Interviewer: The target is the PAZ domain of rice protein argonaute 16: PVFDFLLTNQNVRDIRDIDWPRAKKMLKNLRVKAIHNNMEFKIIGLSDEPCSRQTFPMKVRNGSSEGETVEITVQEYFKSKQVDLTMPYLPCLDVGKPKRPNYVPIELCHMVS

The starting nanobody, numbered sequentially along its chain, is: EVQLVESGGGVVQPGGSLRLSCAASGFTISSATMYWYRQAAGIERELIASITRGGSTTYVDSVKGRFTISRDNSENTMYLQMNSLRAEDTGLYYCATGLRESGIPLEVWGQGTLVTVSS

Backbone model:
């Protein structure tokens, strides 16, 4: 789990004691597997807001009609997939590309070697 | 273009069975997590089953043991086998998937297929 990696790396026992700027630098370019969909990603950063407030644009296409773009929080997105986040107040991992963020909650990710 | 089309809905008595289909076009069904949702009148859509790229399945408690999600990659089609149907299973059933198009998340829904469970 990414959380265990961070706690060990910063020699702290409580996630509330994590130095997030330092964590961002340490995590960049490491690889993770998201347990909800088993996809592997490379970390490019962290979200600017916690999962409870960080939004992203999402196209929604119903039937054959051209889609509508909505803004949805990371927490709301995962709740719609029956995943209730336990730590929505923490930042998300950004596993996307420059100018194309792809946010995944840290609690759903495990480190990959 | 990406499209999902549900079929197989109908009227069935309590205790009966139906098999819903979700035909996909414009992408390979095994490349994405696929979902079934349902919506009863007057309430929000509820996720009831999912199948991951690797084939792992998840169900909500209200359907566990009665519904089975599966896919046939050769026909690019996902299925929902519904057994032991109850009146509360009545609703509009949708399939859905999450993709990325030009780097932007894209959630694709079908138009829905109606299931009515009544005596």
């Amino acid at each position: 789990p990414v959380f265990d990696f961070l706690l060990t790396n910063q020699n702290v026992r409580d996630i509330r004691d994590i130095d997030w700027p330092r964590a961002k630098k340490m995590l960049k370019n490491l690889r993770v597997k998201a347990i909800h969909n088993n996809m592997e990603f490379k970390i490019i950063g962290l979200s600017d807001e916690p999962c409870s407030r960080q939004t992203f644009p999402m196209k929604v296409r119903n039937g054959s009609s051209e889609g509508e773009t909505v803004e949805i929080t990371v927490q709301e997105y995962f709740k719609s997939k029956q995943v209730d986040l336990t730590m929505p107040y923490l930042p998300c991992l950004d596993v996307g590309k420059p100018k194309r963020p792809n946010y995944v909650p840290i609690e759903l990710c495990h480190m990959v070697s | 273009e990406v499209q999902l089309v549900e079929s197989g809905g109908g009227v069935v008595q309590p205790g009966g069975s139906l098999r819903l289909s979700c035909a996909a076009s414009g992408f390979t069904i095994s490349s994405a997590t696929m979902y079934w949702y349902r919506q009863a009148a007057g309430i929000e859509r509820e996720l009831i089953a999912s199948i991951t790229r690797g084939g792992s399945t998840t169900y909500v408690d209200s359907v566990k043991g009665r519904f089975t999600i599966s896919r046939d990659n050769s026909e690019n089609t996902m299925y929902l086998q519904m057994n032991s149907l109850r009146a509360e299973d009545t609703g509009l059933y949708y399939c859905a998937t999450g993709l990325r198009e030009s780097g932007i998340p894209l959630e694709v829904w079908g138009q829905g297929t109606l299931v009515t469970v009544s005596s």

Designer: All structures and binding effects here are computed predictions, not laboratory measurements.

Interviewer: Does V108D raise binding?

Designer: It doesn't; predicted binding falls sharply. The binder's V108, in CDR3, only grazes target R61, yet with aspartate the complex cannot be modelled reliably. That slight contact doesn't explain the loss. The starting design remains our reference.

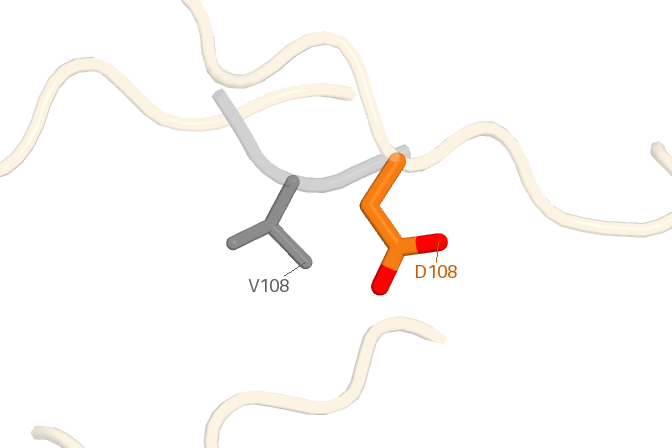
V108D, with the old side chain gray and overlaid on the new pose, the new one orange, and no target residue (otherwise blue) near enough to draw. Only one of the repeated predictions is pictured each time, with dashes for its possible hydrogen bonds; some don't hold up in repeat predictions, and the text doesn't count them.

Interviewer: Would I regret ordering R100Y+S102G+P105L+L106A?

Designer: Not really; predicted binding is about unchanged. Among these CDR3 substitutions, Y100 adds a hydrogen bond to target N102 and L105 reaches target Y77. However, A106 gives up leucine's packing against target K59 and R61, and binder E101 loses its salt bridge to K59. Gains and losses may cancel, and the reference stays.

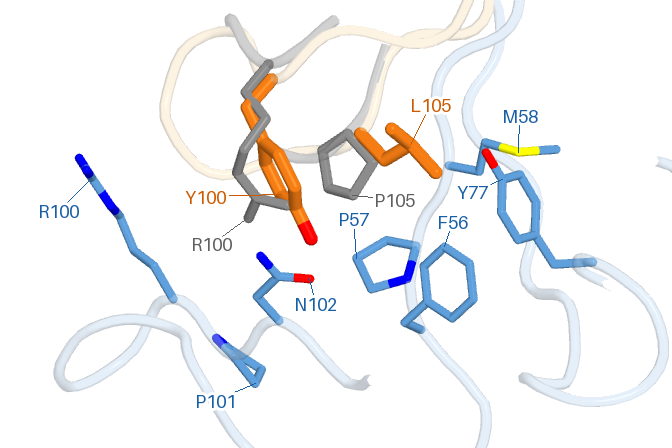
P105L and R100Y beside target F56, M58, Y77 and N102.

Interviewer: Could S56T+R100F+S102R+P105L boost affinity?

Designer: No, predicted binding drops steeply, with no dependable pose. In the reference, CDR2's S56 makes no lasting contact, while binder S102 brushes target R100. An arginine there might be repelled, but this mutant doesn't isolate it.

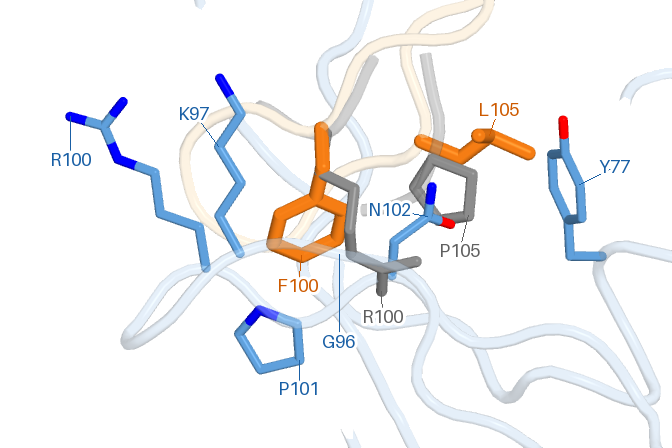
R100F and P105L, old binder overlaid on the new pose, with target Y77, R100 and N102.

Interviewer: Say we engineer in T52N+G98D+R100F+L106A. Gain, loss, or no real change?

Designer: A predicted gain. Where glycine made no stable contact, CDR3's D98 hydrogen-bonds to and rests against target Y77, and forms a salt bridge with target K81. A carboxylate suits that helix's hydroxyl and positive charge. CDR2's N52 settles against target N37, while F100 and A106 lose contact with target N102 and R61, respectively. No substitution earns sole credit, and all four enter the reference.

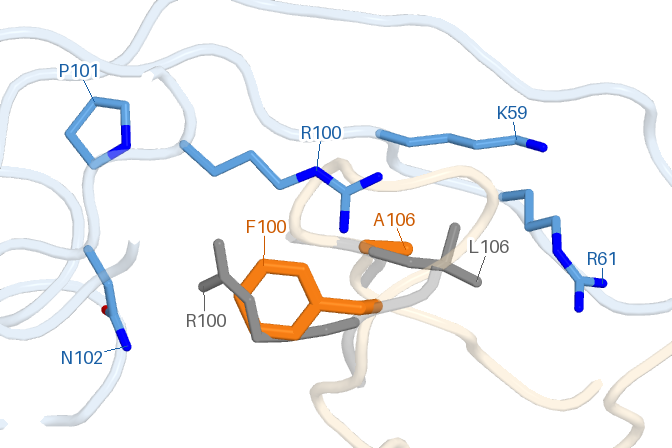
L106A and R100F with target K59, R61, R100 and N102.

Interviewer: Tell me whether G54N+E101Q+G103E+E107Y raises binding.

Designer: It doesn't; modelled binding is far weaker and the binder's placement becomes uncertain. The reference's E101 pairs with target K59 and R61, and its E107 with target K81. Removing both charges plausibly hurts, though replacing two glycines could also strain the loops.

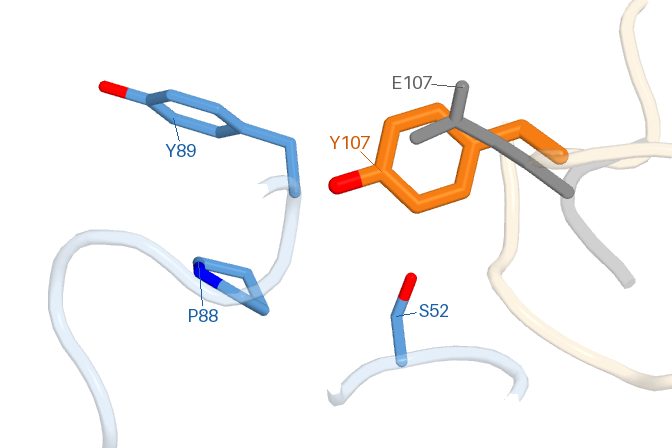
E107Y, old binder overlaid on the new pose, with target S52, P88 and Y89.

Interviewer: Is A32Y something I'd regret ordering?

Designer: No, it improves predicted binding and joins the reference. Neither alanine nor tyrosine at this CDR1 position touches the target consistently. Binder R53 gains packing against target N38, so the effect may be indirect, but the contacts don't settle it.

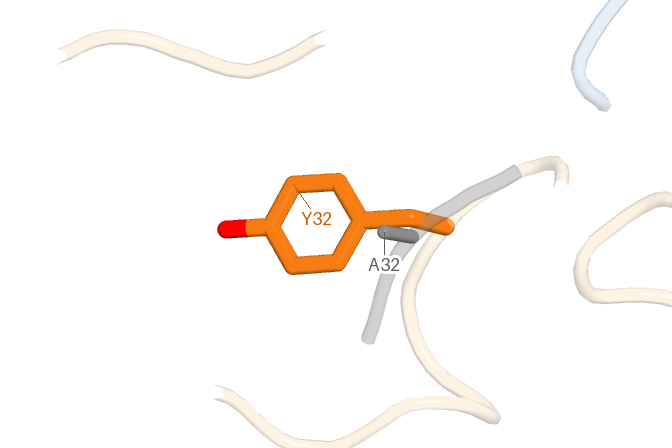
A32Y, with no target residue near enough to draw.

Interviewer: Could E107V strengthen binding?

Designer: No, it is expected to weaken binding greatly, and no trustworthy pose emerges. Binder E107 lies against target M58, pairs its backbone with target K59 and R61, and forms a salt bridge with target K81. Valine retains the backbone groups, which suggests that glutamate's charge or reach is what matters.

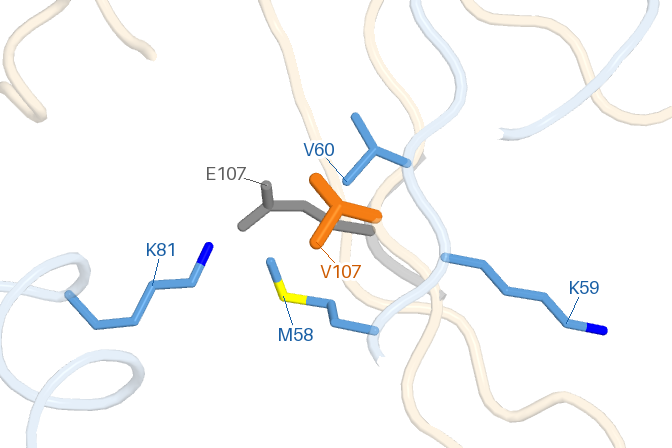
E107V with target M58, K59, V60 and K81.

Interviewer: Suppose we introduce D98S+F100R+P105L+A106L. Gain, loss, or no real change?

Designer: A predicted loss. L105 and L106 broaden the packing along the target's strand, and S98 keeps the hydrogen bond to target Y77. But D98's salt bridge to target K81 disappears, and binder R53 leaves target N38 and M39. The extra packing apparently cannot compensate, so the reference stands.

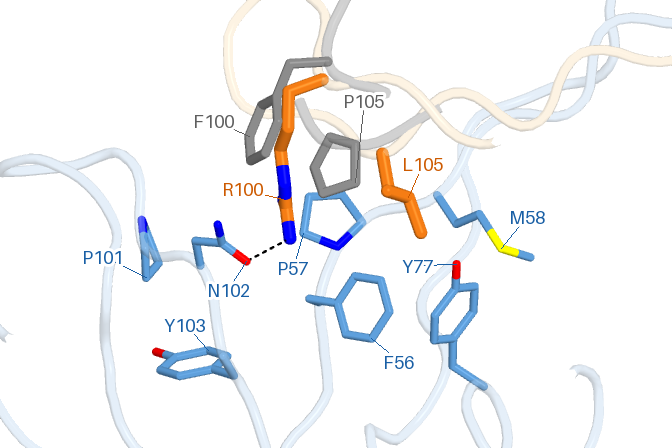
P105L and F100R with target F56, M58, Y77 and N102.

Interviewer: Does S31M+N52G+G54N+P105E raise binding?

Designer: It doesn't; computed binding is much worse, without a credible pose. Glycine removes the side chain that meets target N37, and glutamate puts a charge where binder P105 rests on target F56's aromatic ring. Either could hurt, as could the other two substitutions.

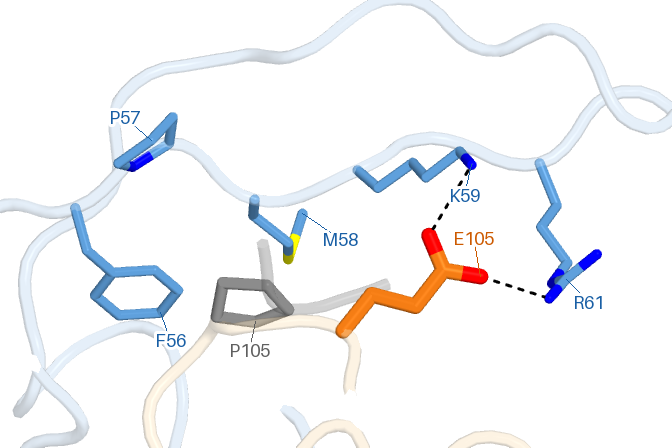
P105E with target F56, P57, M58, K59 and R61.

Interviewer: Would I regret ordering S31L+R53F+F100S+G103Y?

Designer: Probably; predicted binding gets far worse and the arrangement of the complex is unclear. The reference's F100 now lies against target R100 and N102, a surface serine would struggle to cover. The other three substitutions introduce bulky, largely nonpolar groups near the target. The cause remains unresolved.

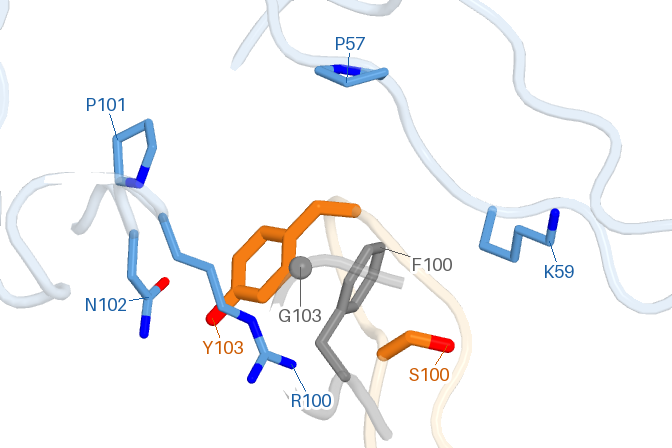
G103Y and F100S, old binder overlaid on the new pose, with target P57, K59, R100 and N102.

Interviewer: Could S102K+P105L boost affinity?

Designer: Yes, it is predicted to, and both enter the reference. L105 keeps proline's contact with target F56 and backbone bond to target K59, while extending to target Y77. Leucine seems well suited to those two rings. Binder I104 and E107 also gain packing against target M58 and V60, respectively. K102 has no persistent contact, but earlier mutants containing L105 bring no gain, so leucine alone cannot take the credit.

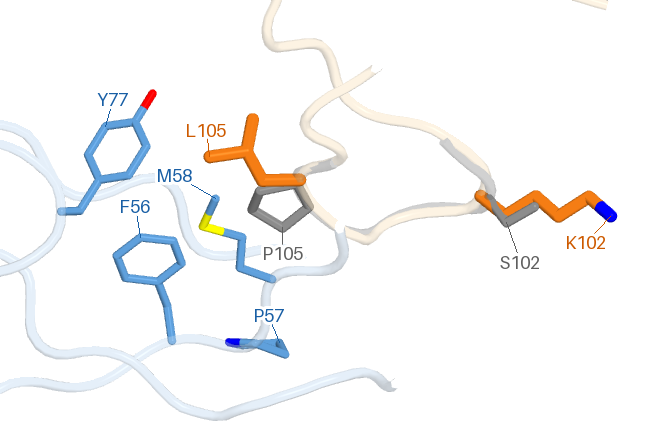
P105L and S102K with target F56, P57, M58 and Y77.

Interviewer: Say we build in R53T+A106Y. Gain, loss, or no real change?

Designer: A modelled loss. T53 trades arginine's packing against target M39 for a hydrogen bond to target N37's backbone, and Y106 reaches target R61. Meanwhile, the binder's framework residues V2 and L47 lose hydrogen bonds to target R61 and Q82. Those losses may outweigh the new contacts.

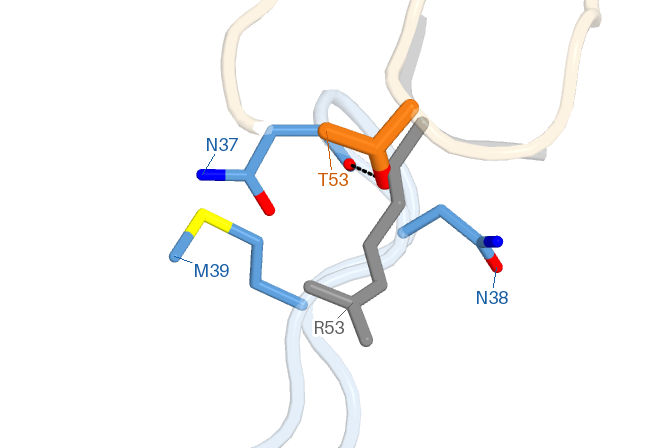
R53T with target N37, N38 and M39.

Interviewer: Say whether L105W raises binding.

Designer: It doesn't; it lowers predicted binding substantially. Tryptophan still meets target F56 and adds target M58 and N102, but loses target Y77. Binder D98 also stops packing against Y77, and the hydrogen bonds from binder V2 and L47 disappear. The larger ring may shift the interface to make room for itself.

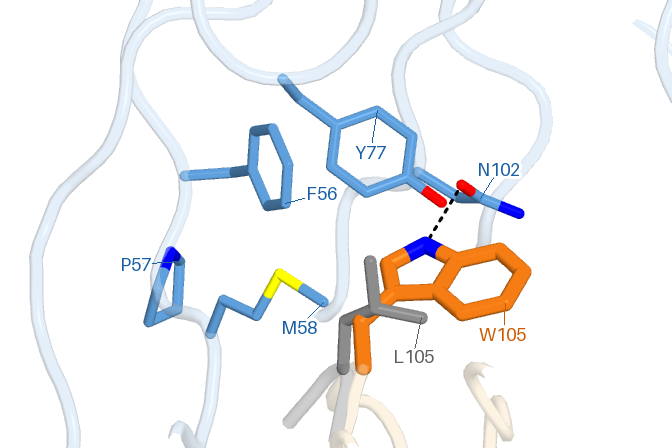
L105W with target F56, M58, Y77 and N102.

Interviewer: Is T33M+D98S an order I'd regret?

Designer: Probably; expected binding is far poorer, with no reliable placement. Serine again removes the charge that pairs with target K81, consistent with that bridge mattering. Methionine also enlarges a CDR1 residue that only skims target N37, and may add to the damage.

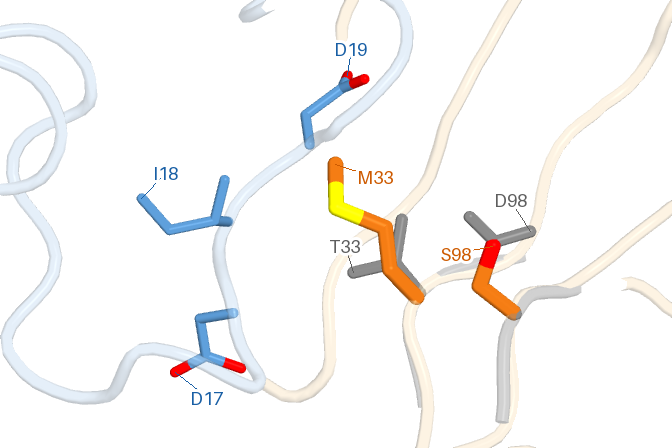
T33M and D98S, old binder overlaid on the new pose, with target D17, I18 and D19.

Interviewer: Could N52Q+R53I strengthen binding?

Designer: No, predicted binding stays about level. The longer Q52 hydrogen-bonds to the backbone of target I35 and H36. I53 preserves packing against target M39 and adds a backbone hydrogen bond to target N38, while binder L47 loses its bond to target Q82. The new contacts bring no clear advantage, so the reference stays.

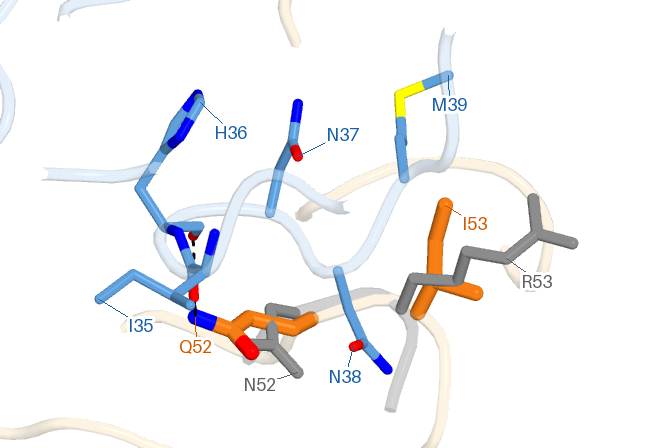
N52Q and R53I with target I35, H36, N37, N38 and M39.

Interviewer: Which design comes out best overall?

Designer: The one carrying A32Y+T52N+G98D+R100F+S102K+P105L+L106A. It is predicted to bind far better than the start, with moderate confidence in its interface: EVQLVESGGGVVQPGGSLRLSCAASGFTISSYTMYWYRQAAGIERELIASINRGGSTTYVDSVKGRFTISRDNSENTMYLQMNSLRAEDTGLYYCATDLFEKGILAEVWGQGTLVTVSS

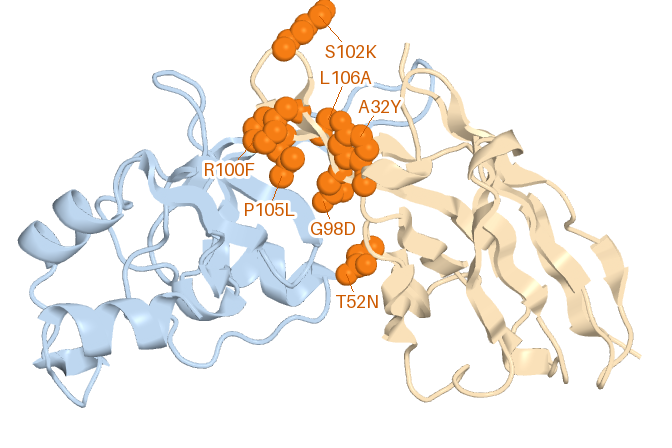
The final complex, target pale blue and binder pale orange, with side chains that differ from the start as orange spheres.

Interviewer: What does this target want from a binder?

Designer: The predictions favor a binder that pairs backbone with target K59 and R61 through positions 105, 107 and 109, with acidic side chains around that pairing: D98 and E107 for target K81, and E101 for target R61. They favor a medium-sized hydrophobe at 105 against target F56 and Y77, in the company of the other retained substitutions. Binder Y35, Y37 and L47 support the contact around target K81, tyrosine at 32 seems to help indirectly, and CDR2 tolerates some variation at 52 and 53.

The clearest things to avoid, each predicted to be costly alone, are tryptophan at 105, valine at 107 and aspartate at 108. Both mutants that remove D98's charge also fare worse, so the predictions favor keeping it.